Q: What are the two proteins, and how does the starting design sit?

A: The target is a bacterial two-component response regulator, and the binder is a nanobody, numbered sequentially along its chain.

Target: MKILFIEDHPLKQAQINKFVVENFSDCQIESKNSYISGLKELIKNHSNYDVLLLDISMPNYDISSEDSGGDWMPLAGKNILKEMYLRDIPTKAIVVTMHGSFDDGTKITELDSELKKEFSDNYIGYVFYSQLNEDWKDKICQLLKTFEK

Starting design: QVQLVESGGGLVQAGGSLRLSCAASGRTSSLYAMGWFRQAQGKEREFVATIDLYDGSTYYTNSVKGRFTISRDDATNTVYLQMNSLKPEDTAIYYCAALVAKITGGYFNPEYYAYWGQGTQVTVSS

In silico complex, binder last:
Amino acid sequence: MKILFIEDHPLKQAQINKFVVENFSDCQIESKNSYISGLKELIKNHSNYDVLLLDISMPNYDISSEDSGGDWMPLAGKNILKEMYLRDIPTKAIVVTMHGSFDDGTKITELDSELKKEFSDNYIGYVFYSQLNEDWKDKICQLLKTFEK
Amino acid sequence: QVQLVESGGGLVQAGGSLRLSCAASGRTSSLYAMGWFRQAQGKEREFVATIDLYDGSTYYTNSVKGRFTISRDDATNTVYLQMNSLKPEDTAIYYCAALVAKITGGYFNPEYYAYWGQGTQVTVSS
């Protein structure tokens, strides 16, 4: 199973990656840390991946010692799904979010309903991640199990 | 799931050499890269070197380039750090760490590393 993970939060990314490789044998993960780097990978190499793990909010481009990452994009993950739809990219996507609501006041349950309606060919569902509990572990395993061979 | 065990630390005079080893055991097929971080007293943990276990590419912090060499033995799942021309500012606890994912530009950030060793002390006297 090959996973693309588009996520800018290092600790969240590391904890999820560790859990996934410990619970799924033959799992390979590539992580991208921004909207632009994630979108470029999808456009170029989407056929290399069985499933996309996708955060909703992230910086426009990678943060480094010489770069602040540009604008913060509170709905970057939705924009990635829109670009996938427009380009006929068939990759299945699971949203992994730390937020129950977003900067525009949208709740995750409202966003889930919208994504299921607008991006039904790609969007599978969401996982609510928190460092304070382990509920996300069962949910991510449940959603990823359909891609295990 | 994976254990990392460092060895080879110790006391050395400035200008001397040490070789650190990190043996990985357990489910090592999940590892993408292995590397070294160091933490001097009162400082944050900083990147030293990492080797990509798939293509053998090596990455170094600028202060150790030309003095330190990271290498691996595929047969034993062991990574080495050859430290030459040691300086007092190289004094630190050296930690082995491992990545489980390919992360472009992420080798430098300790927060991406899923597994850590217990550390080995390196002390360079002037």

All structures and binding effects here come from computation, not measurement. The binder's CDR3 lies across a target helix, from Pro10 to Glu22, and pairs with the neighbouring strand at Ile29 and Ser31. CDR1 meets the helix's end.

Q: The first step is Y54L+A101V. Binder Tyr54, in CDR2, has no steady contact; Ala101 rests against target Asn17 and Ile29. Is this predicted to be favourable?

A: Strongly unfavourable, with no reliable placement. Valine may crowd the space between helix and strand, though neither substitution is isolated.

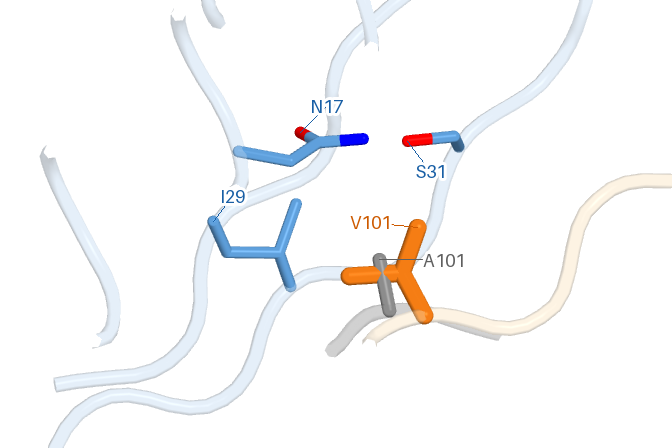
A101V near target Asn17 and Ile29, with the old side chain gray, the new one orange and target residues blue. Each close-up shows one of several predicted models, with close polar atoms joined by dashes; the discussion ignores those that don't recur across predictions.

Q: Binder Thr104 hydrogen-bonds to target Lys32. Is T104I expected to at least match the start?

A: No, it falls far short, and the complex becomes uncertain. Isoleucine lacks the hydroxyl, suggesting this spot wants a polar group.

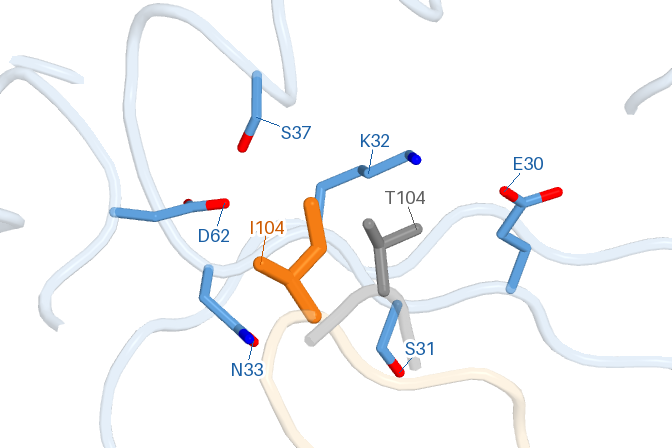
T104I near target Lys32 and Asn33.

Q: Binder Tyr112 lies against target Pro10 and Gln13 and hydrogen-bonds to Asn33. What is the predicted impact of Y54H+Y112V?

A: Binding strength decreases. His54 stays uninvolved, and Val112 keeps only Pro10, probably because it lacks tyrosine's reach.

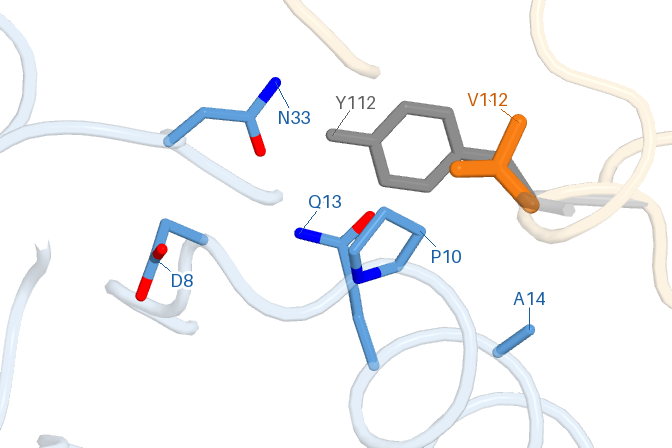
Y112V with target Pro10, Gln13 and Asn33.

Q: Binder Lys102 pairs with the target strand and touches Glu30. Ile103 grazes Gln13, Ser31 and Asn33, Asn109 grazes Pro10, and Pro110 has no steady contact. Is predicted binding preserved with K102Y+I103V+N109Y+P110E?

A: No, it is greatly reduced, with no dependable binding mode. Losing lysine's charge near Glu30 or proline's rigidity could each contribute.

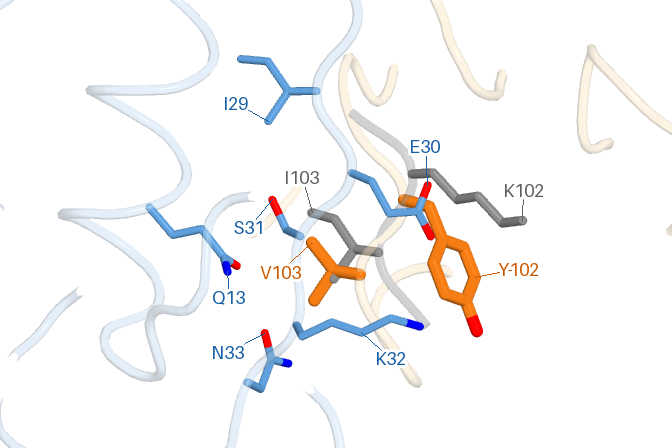
K102Y and I103V beside target Ile29 to Asn33.

Q: Binder Ser30 touches target Val21, while Tyr115 lies along Lys18 and hydrogen-bonds to Glu22. How does modelled binding shift with S30N+I103N+Y112W+Y115D?

A: Sharply downward, and the placement is unclear. Aspartate might repel Glu22, but the other substitutions could also matter.

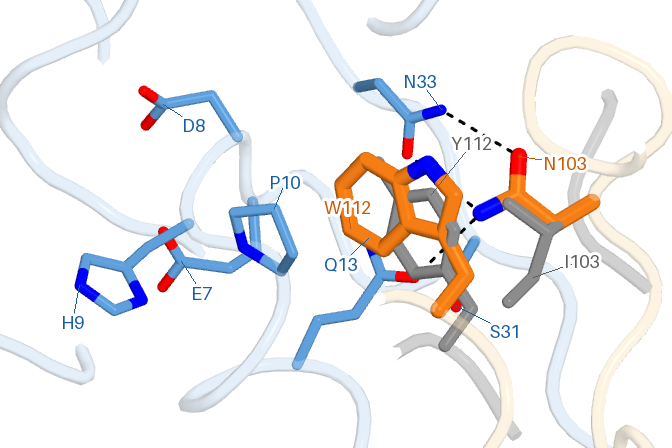
Y112W and I103N near target Pro10, Gln13 and Asn33.

Q: Binder Val100 sits against target Asn17 and Val21, and Ala114 against Lys18. Is predicted binding lost with V100T+Y112N+A114Q+Y115W?

A: Yes, it declines steeply, leaving no trustworthy arrangement. Much of the helix-facing surface changes together, so no single cause stands out.

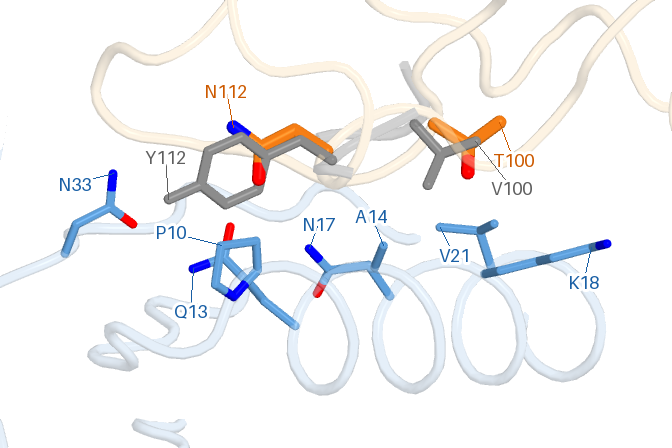
Y112N and V100T along target Pro10 to Val21.

Q: Is Y115S alone, replacing the ring at target Lys18 and Glu22, predicted to be favourable?

A: Strongly unfavourable, with no convincing fit. Serine keeps a hydroxyl but is probably too short to cover Lys18 or reach Glu22.

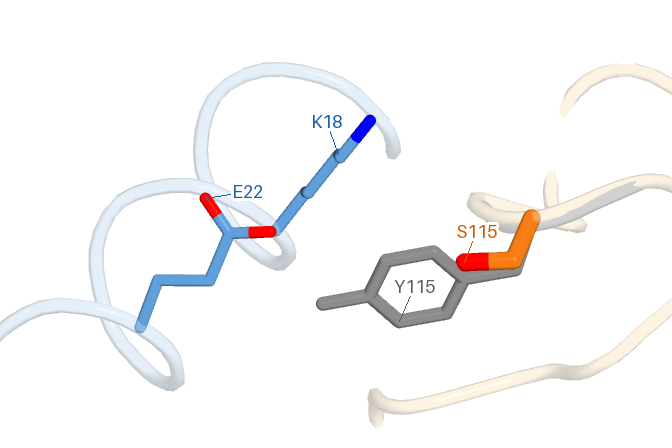
Y115S with target Lys18 and Glu22.

Q: Y54Q+A114V changes the non-contacting tyrosine and the alanine at target Lys18. Is it expected to at least match the start?

A: Yes, and it surpasses it, becoming the best design so far. Val114 keeps Lys18 and adds target Ala14, while Gln54 makes no steady contact. Fuller nonpolar packing is the likely reason, though the two are not separated.

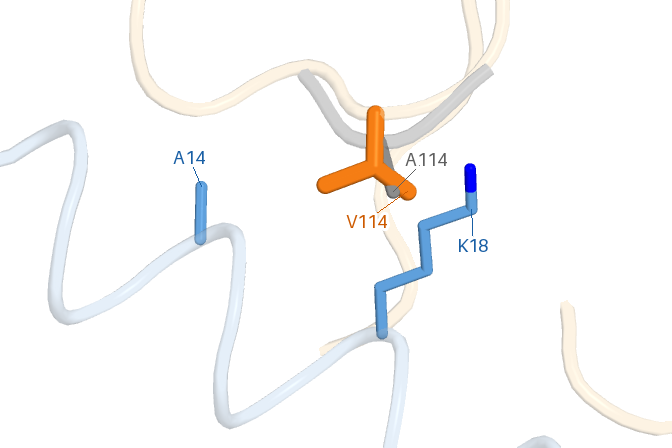
A114V with target Ala14 and Lys18.

Q: Binder Arg27, in CDR1, hydrogen-bonds to the target backbone at Val21 and Glu22. What is the predicted impact of R27Y+Y115I?

A: Binding strength decreases greatly. Tyr27 bonds to target Asp26's backbone instead, and Ile115 loses steady contact. Binder Lys102 gains a salt bridge to Glu30, which apparently cannot offset the losses at the helix's end.

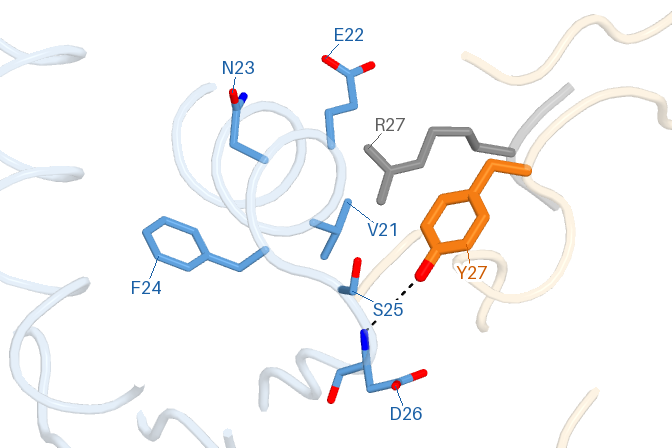
R27Y near target Val21, Glu22 and Asp26.

Q: Is predicted binding preserved when S30L replaces the serine touching target Val21?

A: Preserved and improved, so Leu30 joins Gln54 and Val114 in the best design so far. Leucine still meets Val21, and presumably buries it better. The gain comes despite binder Arg27 losing its bond to Val21's backbone.

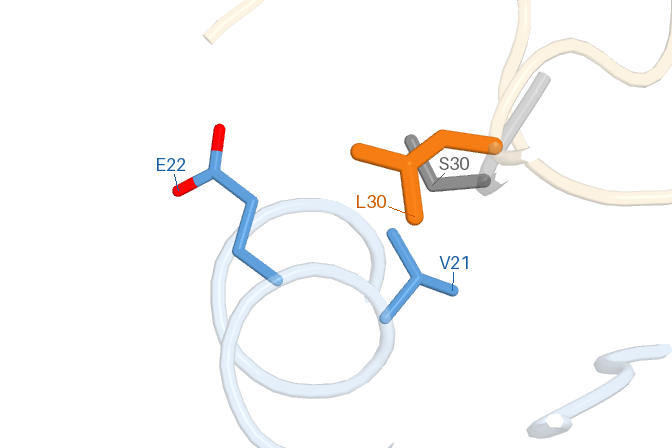
S30L with target Val21 and Glu22.

Q: L30S+L31I+Y107L+V114A restores the original residues facing target Val21, Ala14 and Lys18, and changes two without steady contacts. How does modelled binding shift?

A: Far downward. Ser30 still touches Val21, but Ala114 loses Ala14, and added packing at target Leu11 and Glu22 doesn't compensate. The reversals plausibly cost nonpolar contact; Ile31 and Leu107, still off the target, might affect loop shape.

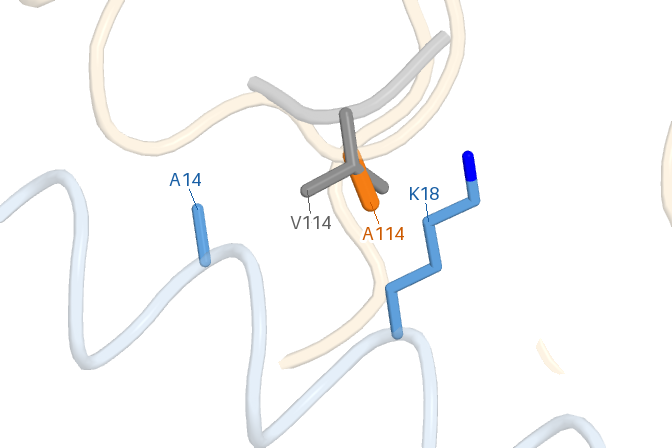
V114A with target Ala14 and Lys18.

Q: V100F+K102R+I103Q+V114S alters both helix-facing valines and the stretch along the target strand. Is predicted binding lost?

A: Yes, it drops heavily, and no clear complex emerges. Phenylalanine may be too bulky beside target Asn17 and Val21, and serine too small for Ala14, but these effects are entangled.

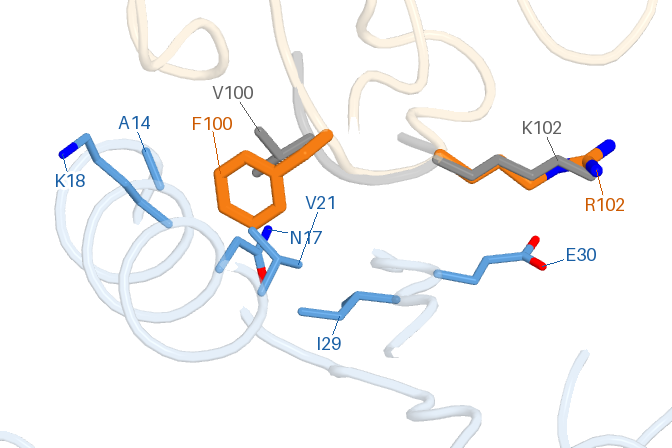
V100F and K102R near target Asn17, Val21 and Glu30.

Q: Binder Thr104 now only brushes target Glu30 to Asn33. Is L30F+K102L+T104A+V114L, which also changes contacts with Val21, Glu30, Ala14 and Lys18, predicted to be favourable?

A: Strongly unfavourable, with the binder's position unresolved. Removing polar groups along the charged strand could explain it, as could crowding the helix.

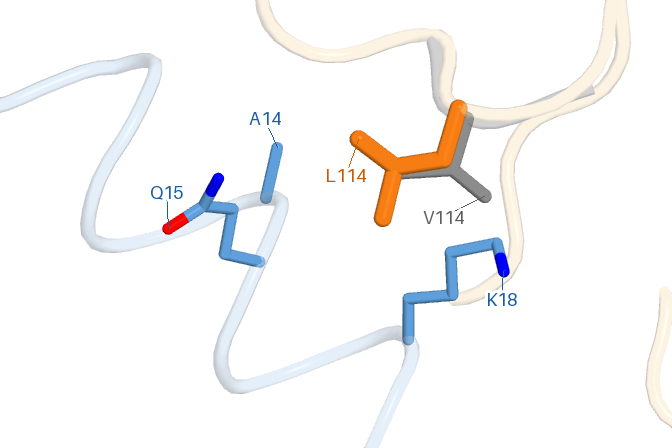
V114L near target Ala14 and Lys18.

Q: Y112L+Y115N replaces the tyrosines facing target Pro10 and Gln13, and Lys18 and Glu22. Is it expected to at least match the best design so far?

A: No, it falls far short. The binder sits differently, with Leu112 on target Ile36 and Asn115 just brushing Leu86. The rings seem to hold the original orientation.

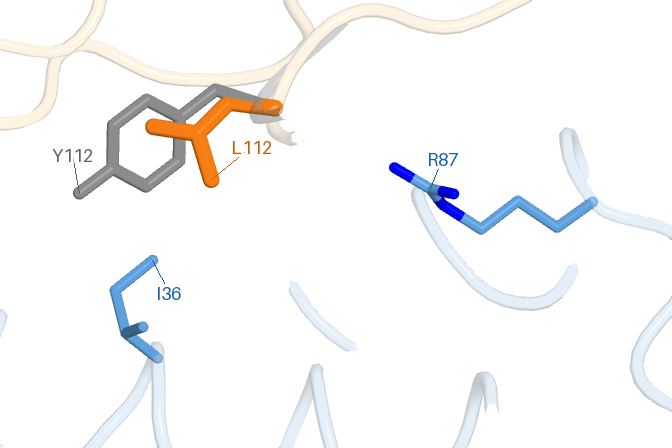
Y112L with target Ile36 and Arg87.

Q: What is the predicted impact of T104D, at the threonine brushing the target strand?

A: Binding strength is essentially unaffected, and the substitution isn't kept. Asp104 gains a salt bridge to target Lys32 and a backbone hydrogen bond to Asn33, but repulsion from nearby Glu30 may cancel them.

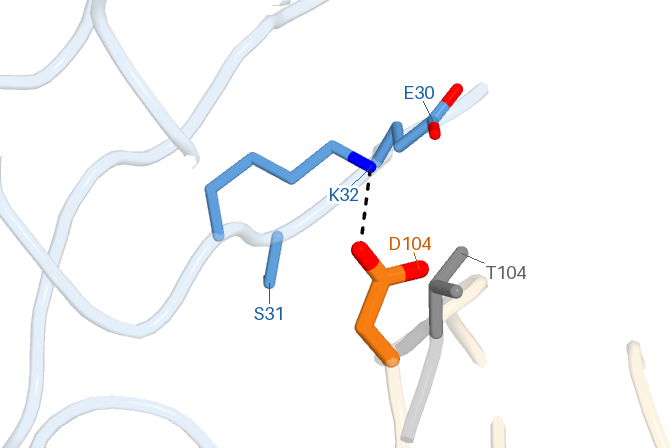
T104D with target Glu30, Ser31 and Lys32.

Q: Binder Gly105 and Phe108 have no steady contacts, and Glu111 touches target Pro10. Is predicted binding preserved with T104D+G105T+F108D+E111I?

A: Preserved and improved, and all are kept. Asp104 pairs with target Ser31's backbone, forms a salt bridge with Lys32, and hydrogen-bonds to Ser37 and Asn33's backbone, though it lies near negatively charged Asp62. Thr105 hydrogen-bonds to Asn33, Ile111 covers Pro10 and Leu11, and Asp108 makes no steady contact. Since T104D alone is neutral, the gain seems to need its companions, perhaps by reseating the loop.

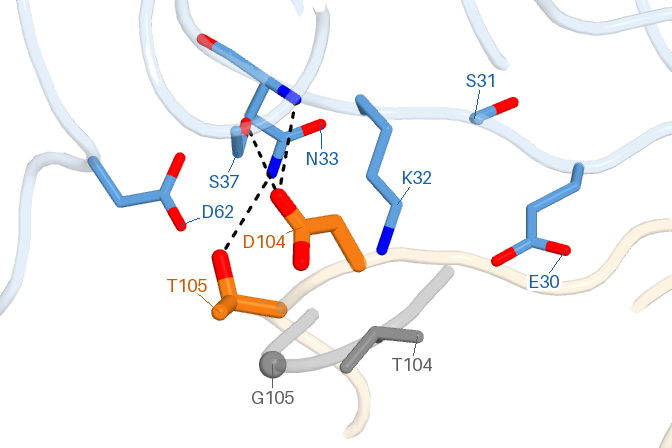
T104D and G105T with target Ser31, Lys32, Asn33, Ser37 and Asp62.

Q: Which design is best overall?

A: That one, carrying S30L+Y54Q+T104D+G105T+F108D+E111I+A114V. It is predicted to bind far better than the start, with a confidently modelled interface.

Final design: QVQLVESGGGLVQAGGSLRLSCAASGRTSLLYAMGWFRQAQGKEREFVATIDLQDGSTYYTNSVKGRFTISRDDATNTVYLQMNSLKPEDTAIYYCAALVAKIDTGYDNPIYYVYWGQGTQVTVSS

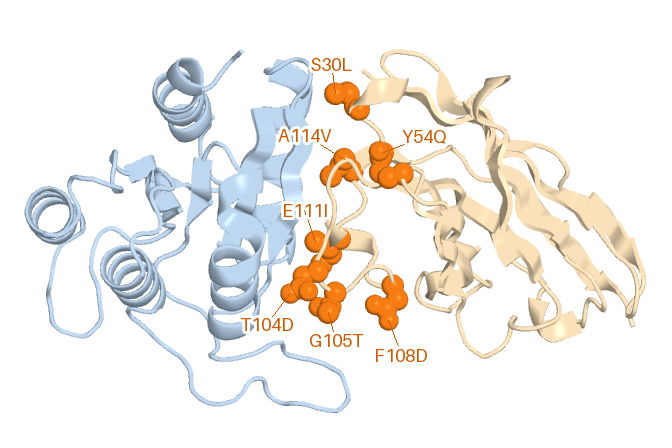
The final complex, with the target pale blue, the binder pale orange and the changed side chains as orange spheres.

Q: What does this target want from a binder?

A: Along the helix, the predictions favour moderately sized nonpolar side chains: binder Leu30 and Val100 at target Val21, Val114 at Ala14 and Lys18, and Ile111 at Pro10 and Leu11. They also favour tyrosine at binder positions 112 and 115, with Arg27 bonding to the helix's end.

Along the strand, they favour a small Ala101, backbone pairing through Lys102 and Asp104, charges complementary to target Glu30 and Lys32, and Thr105 bonding to Asn33.

They argue against shrinking the tyrosines, especially Tyr115, or making position 104 hydrophobic. Extra bulk at 100 or 101 also looks risky, though that evidence comes only from combined substitutions.